Q: What is the target, and where is its site?

A: It is MoaE, a protein of molybdenum cofactor biosynthesis. The site spans an exposed strand near its N terminus, a neighboring helix, and the start of the strand after that helix. All structures and binding outcomes here are computational predictions, not experimental measurements.

Q: The target sequence is: MLVRIQEEPIDYNDLIEKMRNESVGAIVSFLGTVRNTSADIRVSGLEYSSYSEMALRMMGEIAGEAVKRFGITDYAIVHRIGRLGLKEDSVAVCVASPHRREGFRACEFIIDSIKEKVPIWKKDIAENGEEKWRN

The starting minibinder is: SREEVIEAARQAAAAIGAELKVEEKSPRVLVLAVEHVETGDAIVATFRIDPDLSEEENDERLQRLLDVIVEYAAKMIEQRRAQ

Folding the sequences together gives this model.
Amino acid sequence: MLVRIQEEPIDYNDLIEKMRNESVGAIVSFLGTVRNTSADIRVSGLEYSSYSEMALRMMGEIAGEAVKRFGITDYAIVHRIGRLGLKEDSVAVCVASPHRREGFRACEFIIDSIKEKVPIWKKDIAENGEEKWRN
Amino acid sequence: SREEVIEAARQAAAAIGAELKVEEKSPRVLVLAVEHVETGDAIVATFRIDPDLSEEENDERLQRLLDVIVEYAAKMIEQRRAQ
């Protein structure tokens, strides 16, 4: 089980490999990636920031609830902060479970709850270098 | 002090069967990890020193972050044991 807030690129393959074991029949994941548009503005990247203390509390509570509600056996939740370029992964949510149904339900619950509750903000970096904060 | 805050968190991590790992990425950036020795379960965060705050204020910020990391590492460990 892993909860991480980091500046470095996400090593997605490592997250998946660490979840493999004999009792796992499904690994379900979500990757949030940086697109070239944000709120109808063409961007060259994004910058994420957060209060890491509060973000960790909320991510930890969301993860714990996912285990209770769906009975998943493992999870990894990694969110980047700092400057990201186009196509980079900003967030990875990975879940391991015996069967696919609880894995899909838990993964969706985790990412939806993060988007709703966790105080992580993004700043658009326009193609001309102008910067604007947004949710 | 920063060293005293880190050492207290190291002892708190050890008390729950975990290890605190501290990596200095730059003079103002630390990566903090509390990893459960038995399972590899971990809480990890980047800490940035705020240059507009005093050393004492930044030490308090570091302490609060480490307290949360250790708290949620403990909860994670207990949840795995209950399964």

How do they meet?

A: The binder's third strand pairs backbone to backbone with target Met1, Val3 and Ile5, while its second helix lies against the target helix.

Q: Are lysine 25 to glutamate and glutamine 83 to glutamate together likely to make the binder stickier?

A: No, likely unchanged. Position 25, on the first strand, trades a salt bridge with target Glu8 for a nearby like charge, and the C-terminal residue 83 loses its faint contacts. Neither seems essential here, and the starting design remains the incumbent.

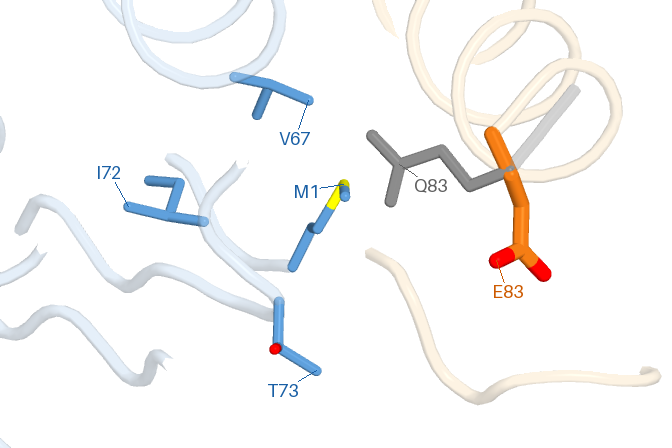
Glutamine 83 to glutamate near target Met1, Val67, Ile72 and Thr73, with the old side chain gray, the new one orange and the target blue. In every panel, a dashed line is a polar contact in that particular model; a bond that most other predictions lack is treated as absent in the text.

Q: Would swapping the incumbent for the glutamine 79 to leucine variant improve our hit?

A: Yes, a predicted improvement, and it becomes the incumbent. Late in the second helix, glutamine hydrogen-bonds to the backbone of target Gly64 and touches Val67. Leucine gives up that bond but nestles against both Met1 and Val67, a greasy patch that probably prefers a nonpolar partner.

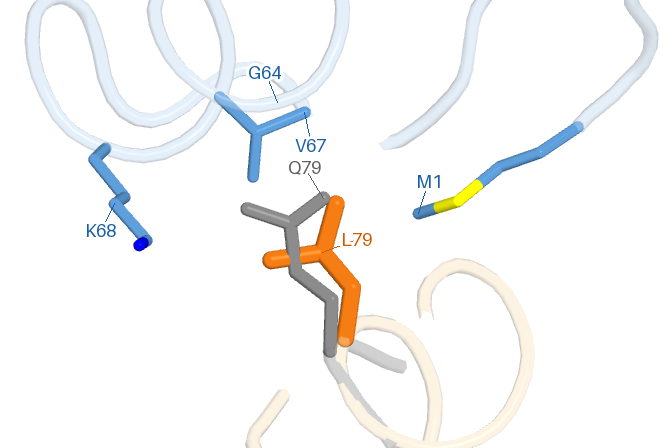
Glutamine 79 to leucine beside target Met1, Gly64, Val67 and Lys68.

Q: Are arginine 48 to leucine and glutamine 83 to arginine bad news for binding?

A: Yes, very bad news in the models. Leucine, on the third strand, cannot keep the salt bridge to target Glu7. Residue 83 shifts its hydrogen bonds from the target backbone at Ile72 and Thr73 to Gly71 and Ile72, and binder Arg80 loses its bond to Thr73. Either mutation could be responsible.

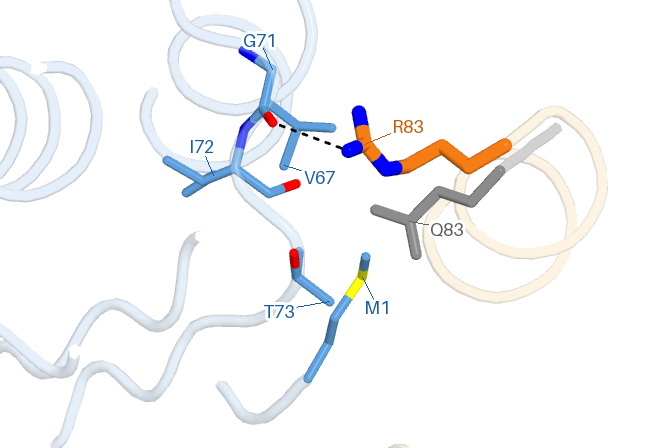
Glutamine 83 to arginine near target Val67, Gly71, Ile72 and Thr73.

Q: After arginine 61 to phenylalanine and glutamate 71 to tyrosine, does the binder bind more or less avidly?

A: Much less avidly, the models suggest. Both sit on the second helix. Position 61 only grazes the target either way, whereas Tyr71 forfeits a salt bridge to target Arg57 and finds no lasting replacement. That loss is the likelier cause.

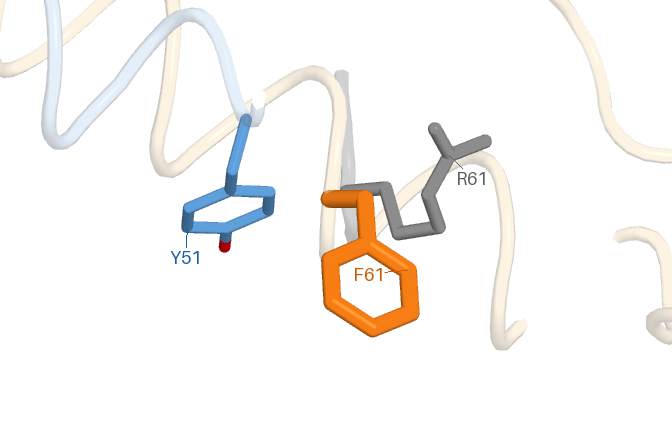
Arginine 61 to phenylalanine near target Tyr51.

Q: Up, down or flat: binding after arginine 80 to glutamine?

A: Predicted to go sharply down. From the end of the second helix, arginine rests on target Met1, bonds to the Thr73 backbone and pairs with Asp74. Shorter, neutral glutamine keeps none of this, and its binder neighbors Leu79 and Gln83 also lose contacts.

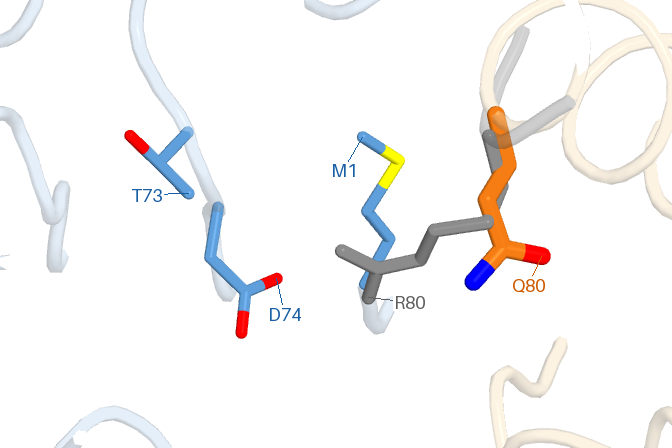
Arginine 80 to glutamine beside target Met1, Thr73 and Asp74.

Q: Do valine 44 to alanine and isoleucine 69 to lysine undermine what the incumbent does well?

A: Yes, severely: the prediction no longer settles on a bound arrangement. Binder Val44 pairs with target Val3 and Ile5, and binder Ile69 lies just within reach of target Leu56. Alanine favors strands less, and lysine brings charge to a nonpolar spot, so both are suspects.

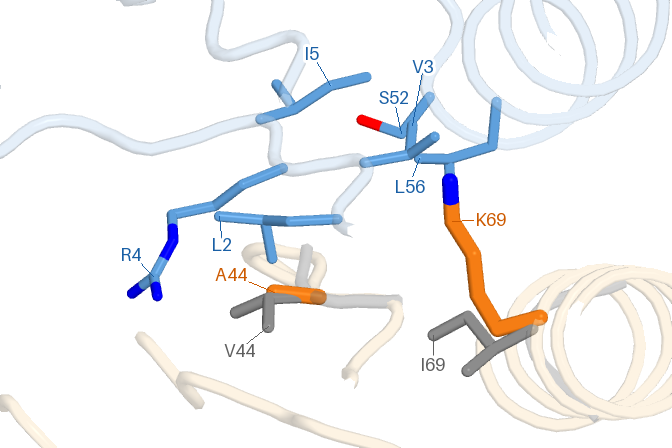
Valine 44 to alanine and isoleucine 69 to lysine, laid onto the earlier design's pose, with target Leu2 through Ile5, Ser52 and Leu56.

Q: Is threonine 46 to isoleucine likely to make the binder stickier?

A: No, likely less sticky. Threonine continues the strand pairing at target Ile5 and touches Glu7. Isoleucine adds contacts with target Gln6, Ile81 and Ser52 but loses that pairing, while binder Ile43 slips off target Val3. The added contacts apparently do not make up for these losses.

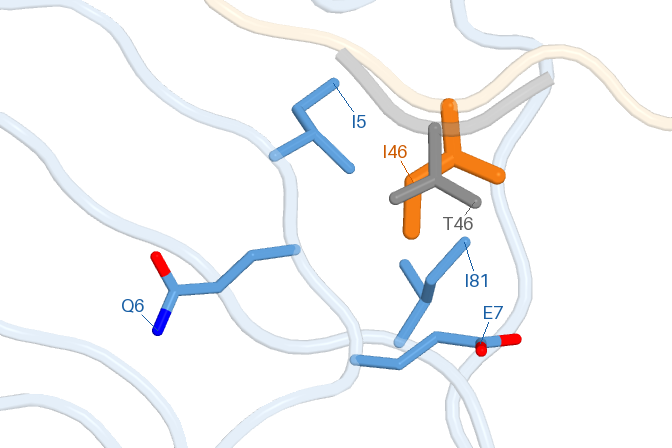
Threonine 46 to isoleucine beside target Ile5, Gln6, Glu7 and Ile81.

Q: Would the aspartate 41 to leucine variant improve our hit?

A: No, a large predicted setback, with no reliable docking. At the start of the third strand, aspartate lies against target Met1 and hydrogen-bonds to its backbone. Despite the like charge of target Asp74 nearby, this polar anchor seems to offer something leucine cannot.

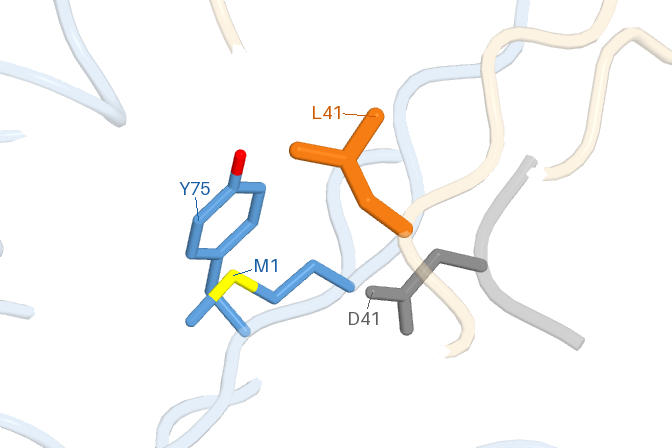
Aspartate 41 to leucine near target Met1 and Tyr75.

Q: Is arginine 48 to asparagine bad news?

A: Yes, it is bad news for predicted binding. The salt bridge to target Glu7 becomes a neutral hydrogen bond. As leucine also featured in a setback here, this acidic spot probably wants a positive partner.

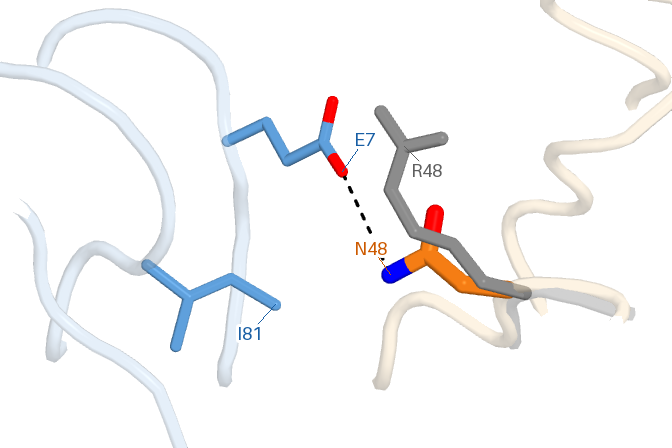
Arginine 48 to asparagine near target Glu7 and Ile81.

Q: After threonine 46 to tyrosine, is binding more or less avid?

A: Less avid, by prediction. Tyrosine spreads across target Gln6, Glu7 and Glu8, hydrogen-bonding to the last. Like isoleucine, though, it loses the Ile5 pairing and binder Ile43's contact with target Val3. Bulk here may pry the strands apart.

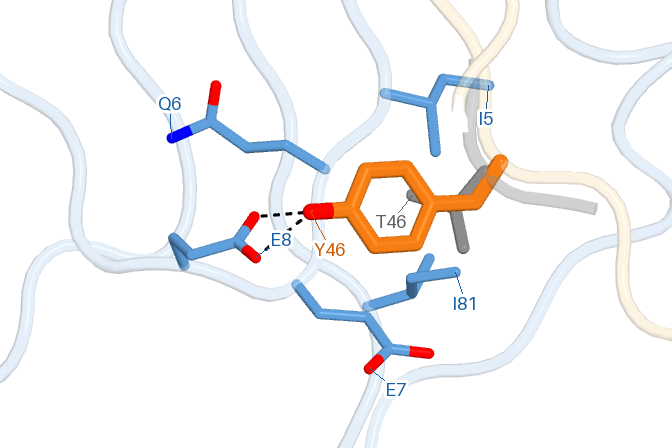
Threonine 46 to tyrosine beside target Ile5 through Glu8 and Ile81.

Q: Up, down or flat after alanine 42 to arginine and tyrosine 72 to phenylalanine?

A: Far down in the models. Arg42 keeps its strand pairing but brings positive charge near target Arg4 and Lys18. On the second helix, Phe72 lacks the hydroxyl that can bond to target Glu61, and it loses contact with Arg57, touching only Gly60. Both could contribute.

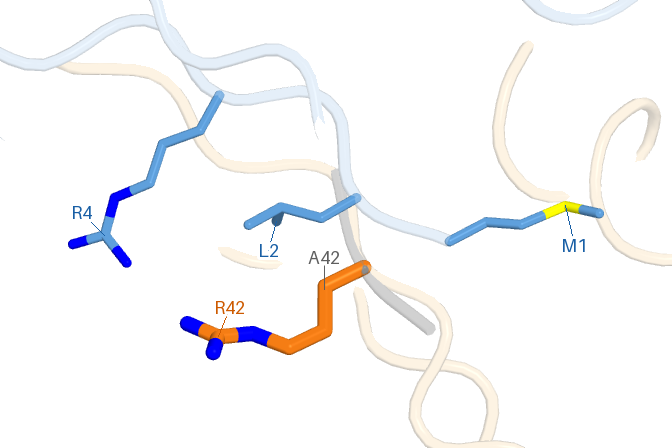
Alanine 42 to arginine beside target Met1, Leu2 and Arg4.

Q: Does glutamate 71 to methionine undermine the incumbent?

A: Yes, it is expected to undermine binding badly. Methionine merely brushes target Arg57, where glutamate forms a salt bridge. This lone mutation strengthens the suspicion that the earlier Tyr71 variant suffers from losing the same charge pair.

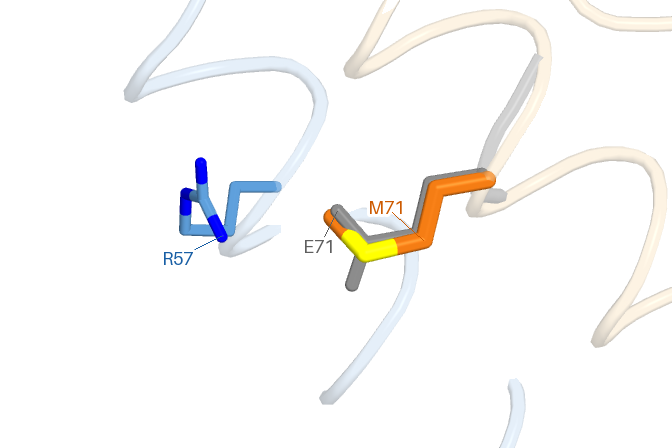
Glutamate 71 to methionine beside target Arg57.

Q: Is valine 44 to phenylalanine likely to make the binder stickier?

A: No, likely far less sticky. The strand pairing and contact with target Arg4 survive, and the ring reaches Leu2. But binder Ile43 loses target Val3, and binder Met76 loses target Tyr75, suggesting that the ring disturbs the surrounding fit.

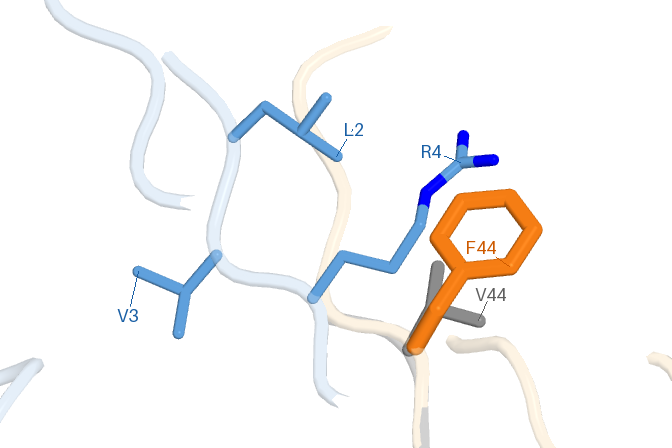
Valine 44 to phenylalanine beside target Leu2, Val3 and Arg4.

Q: Would the methionine 76 to leucine variant improve our hit?

A: No, the models show a major setback. Methionine extends from the second helix to target Met1, Leu2 and Tyr75, while leucine reaches only Met1. This recess probably needs length and flexibility as well as hydrophobicity.

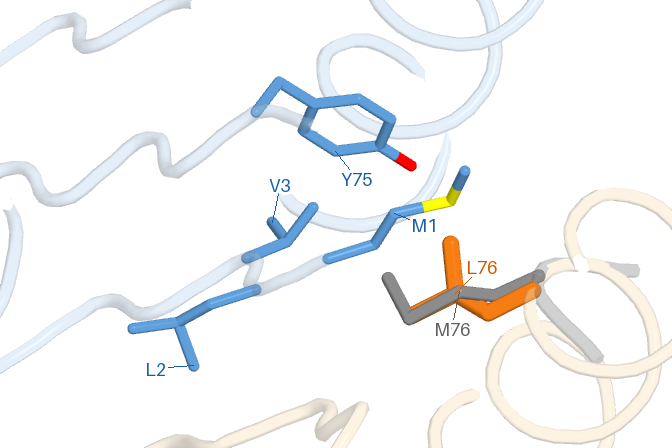
Methionine 76 to leucine beside target Met1, Leu2, Val3 and Tyr75.

Q: Are alanine 45 to threonine and tyrosine 72 to tryptophan bad news?

A: Yes, very bad news, as no convincing complex is predicted. Binder Ala45 sits at the fringe of target Ile5 and Leu56, and binder Tyr72 lies along target Arg57, Gly60 and Glu61. Both replacements are larger, so crowding is plausible, but neither can be singled out.

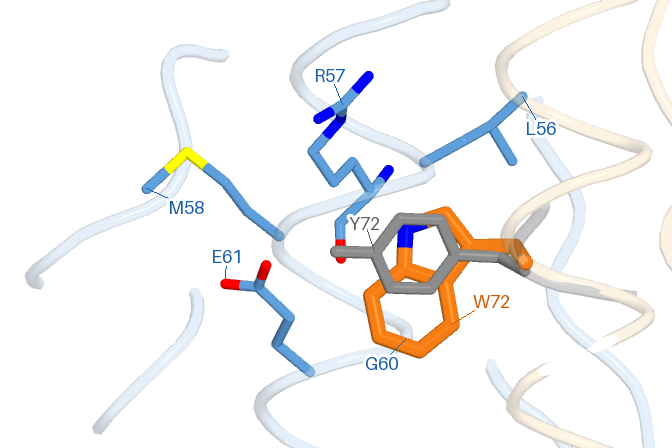
Tyrosine 72 to tryptophan near target Leu56, Arg57, Met58, Gly60 and Glu61.

Q: After threonine 46 to aspartate and tyrosine 72 to glutamate, is binding more or less avid?

A: More avid, the models indicate, and this variant becomes the incumbent. Asp46 preserves the pairing with target Ile5, touches Gln6 and hydrogen-bonds to the Glu7 backbone, despite their like charges. Glu72 gives up target Gly60 and Glu61 but stays against positive Arg57, and binder Val68 now reaches target Leu56. The gain comes even though binder Lys25 and Lys75 lose salt bridges, and it cannot be assigned to either mutation alone.

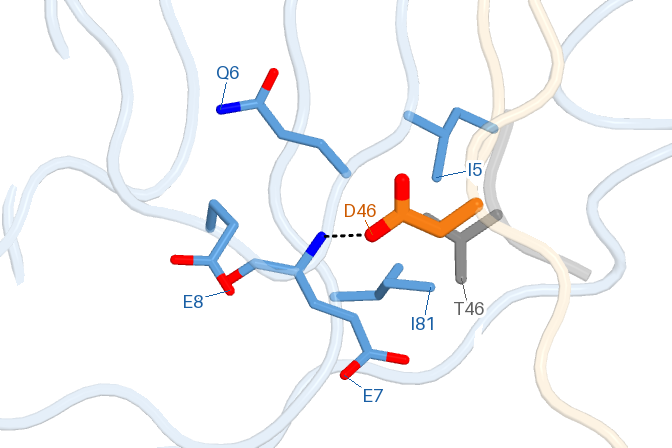
Threonine 46 to aspartate beside target Ile5 through Glu8 and Ile81.

Q: Up, down or flat after arginine 80 to lysine?

A: Flat, by prediction, so arginine stays. Lysine still rests on target Met1 but loses the bonds to Thr73 and Asp74. Given the glutamine result, a long, positive side chain may matter more than those particular bonds.

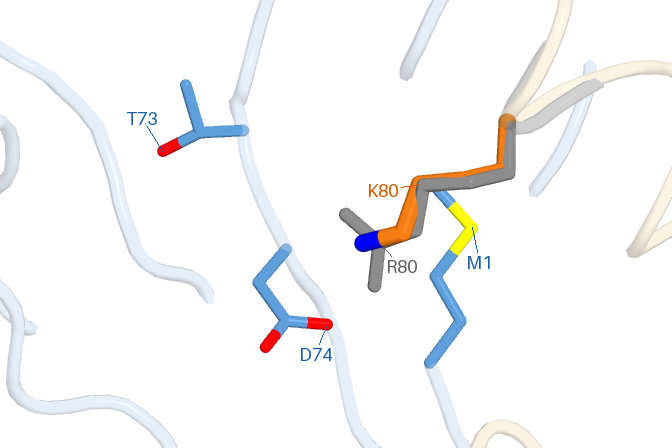
Arginine 80 to lysine beside target Met1, Thr73 and Asp74.

Q: Does isoleucine 43 to methionine undermine the incumbent?

A: No, it keeps pace in the models, though isoleucine is retained. Both side chains reach from the third strand to target Val3 and Leu56, so either seems to fill this nonpolar space adequately.

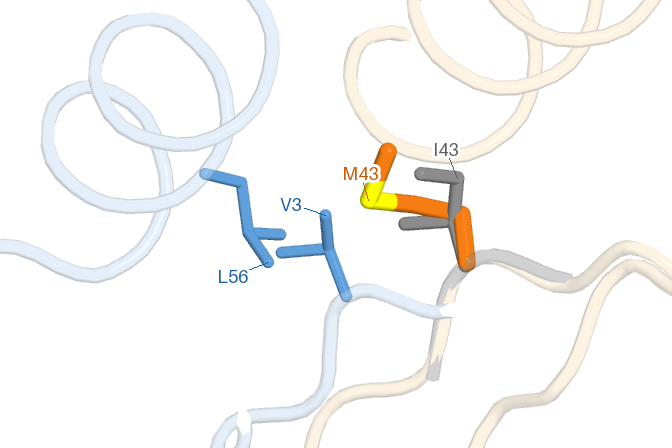
Isoleucine 43 to methionine beside target Val3 and Leu56.

Q: Is arginine 61 to histidine likely to make the binder stickier?

A: No, likely unchanged, and the incumbent stands. Both residues only skim target Glu53, leaving little to gain or lose.

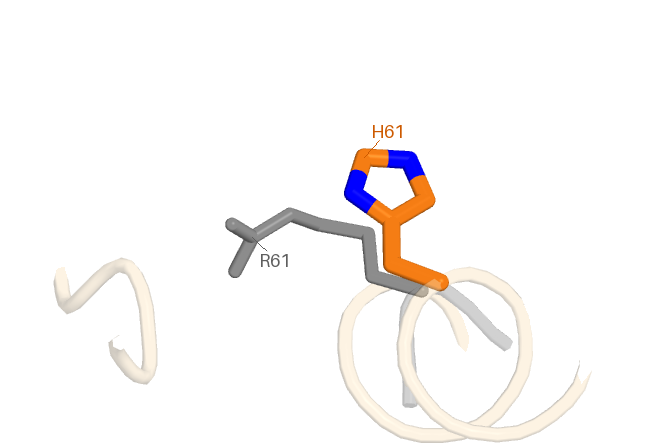
Arginine 61 to histidine, with no target residue close enough to be drawn.

Q: Which design comes out best overall?

A: The one carrying glutamine 79 to leucine, threonine 46 to aspartate and tyrosine 72 to glutamate. It is predicted to bind far better than the start, with a confidently modeled interface.

Its sequence is: SREEVIEAARQAAAAIGAELKVEEKSPRVLVLAVEHVETGDAIVADFRIDPDLSEEENDERLQRLLDVIVEEAAKMIELRRAQ

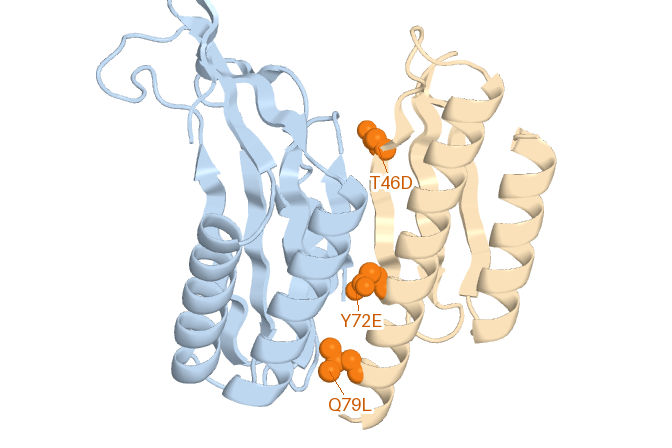
The whole final complex, with the target pale blue, the binder pale orange and side chains that differ from the start as orange spheres.

Q: What does this target want from a binder?

A: The predictions favor a strand paired with target Met1, Val3 and Ile5, with aspartate at binder position 41, valine at 44 and a small polar residue at 46. They favor nonpolar side chains alongside: isoleucine or methionine at 43 against target Val3 and Leu56, methionine at 76 reaching Leu2 and Tyr75, and leucine at 79 against Met1 and Val67.

Among charges, they favor binder Arg48 facing target Glu7, binder Glu71 facing target Arg57, and arginine or lysine at 80 near target Met1 and Asp74. Binder Glu72 is supported only in combination with Asp46. The things to avoid are bulk at 44 or 46, shorter reach at 76, and loss of charge at 41, 48, 71 or 80.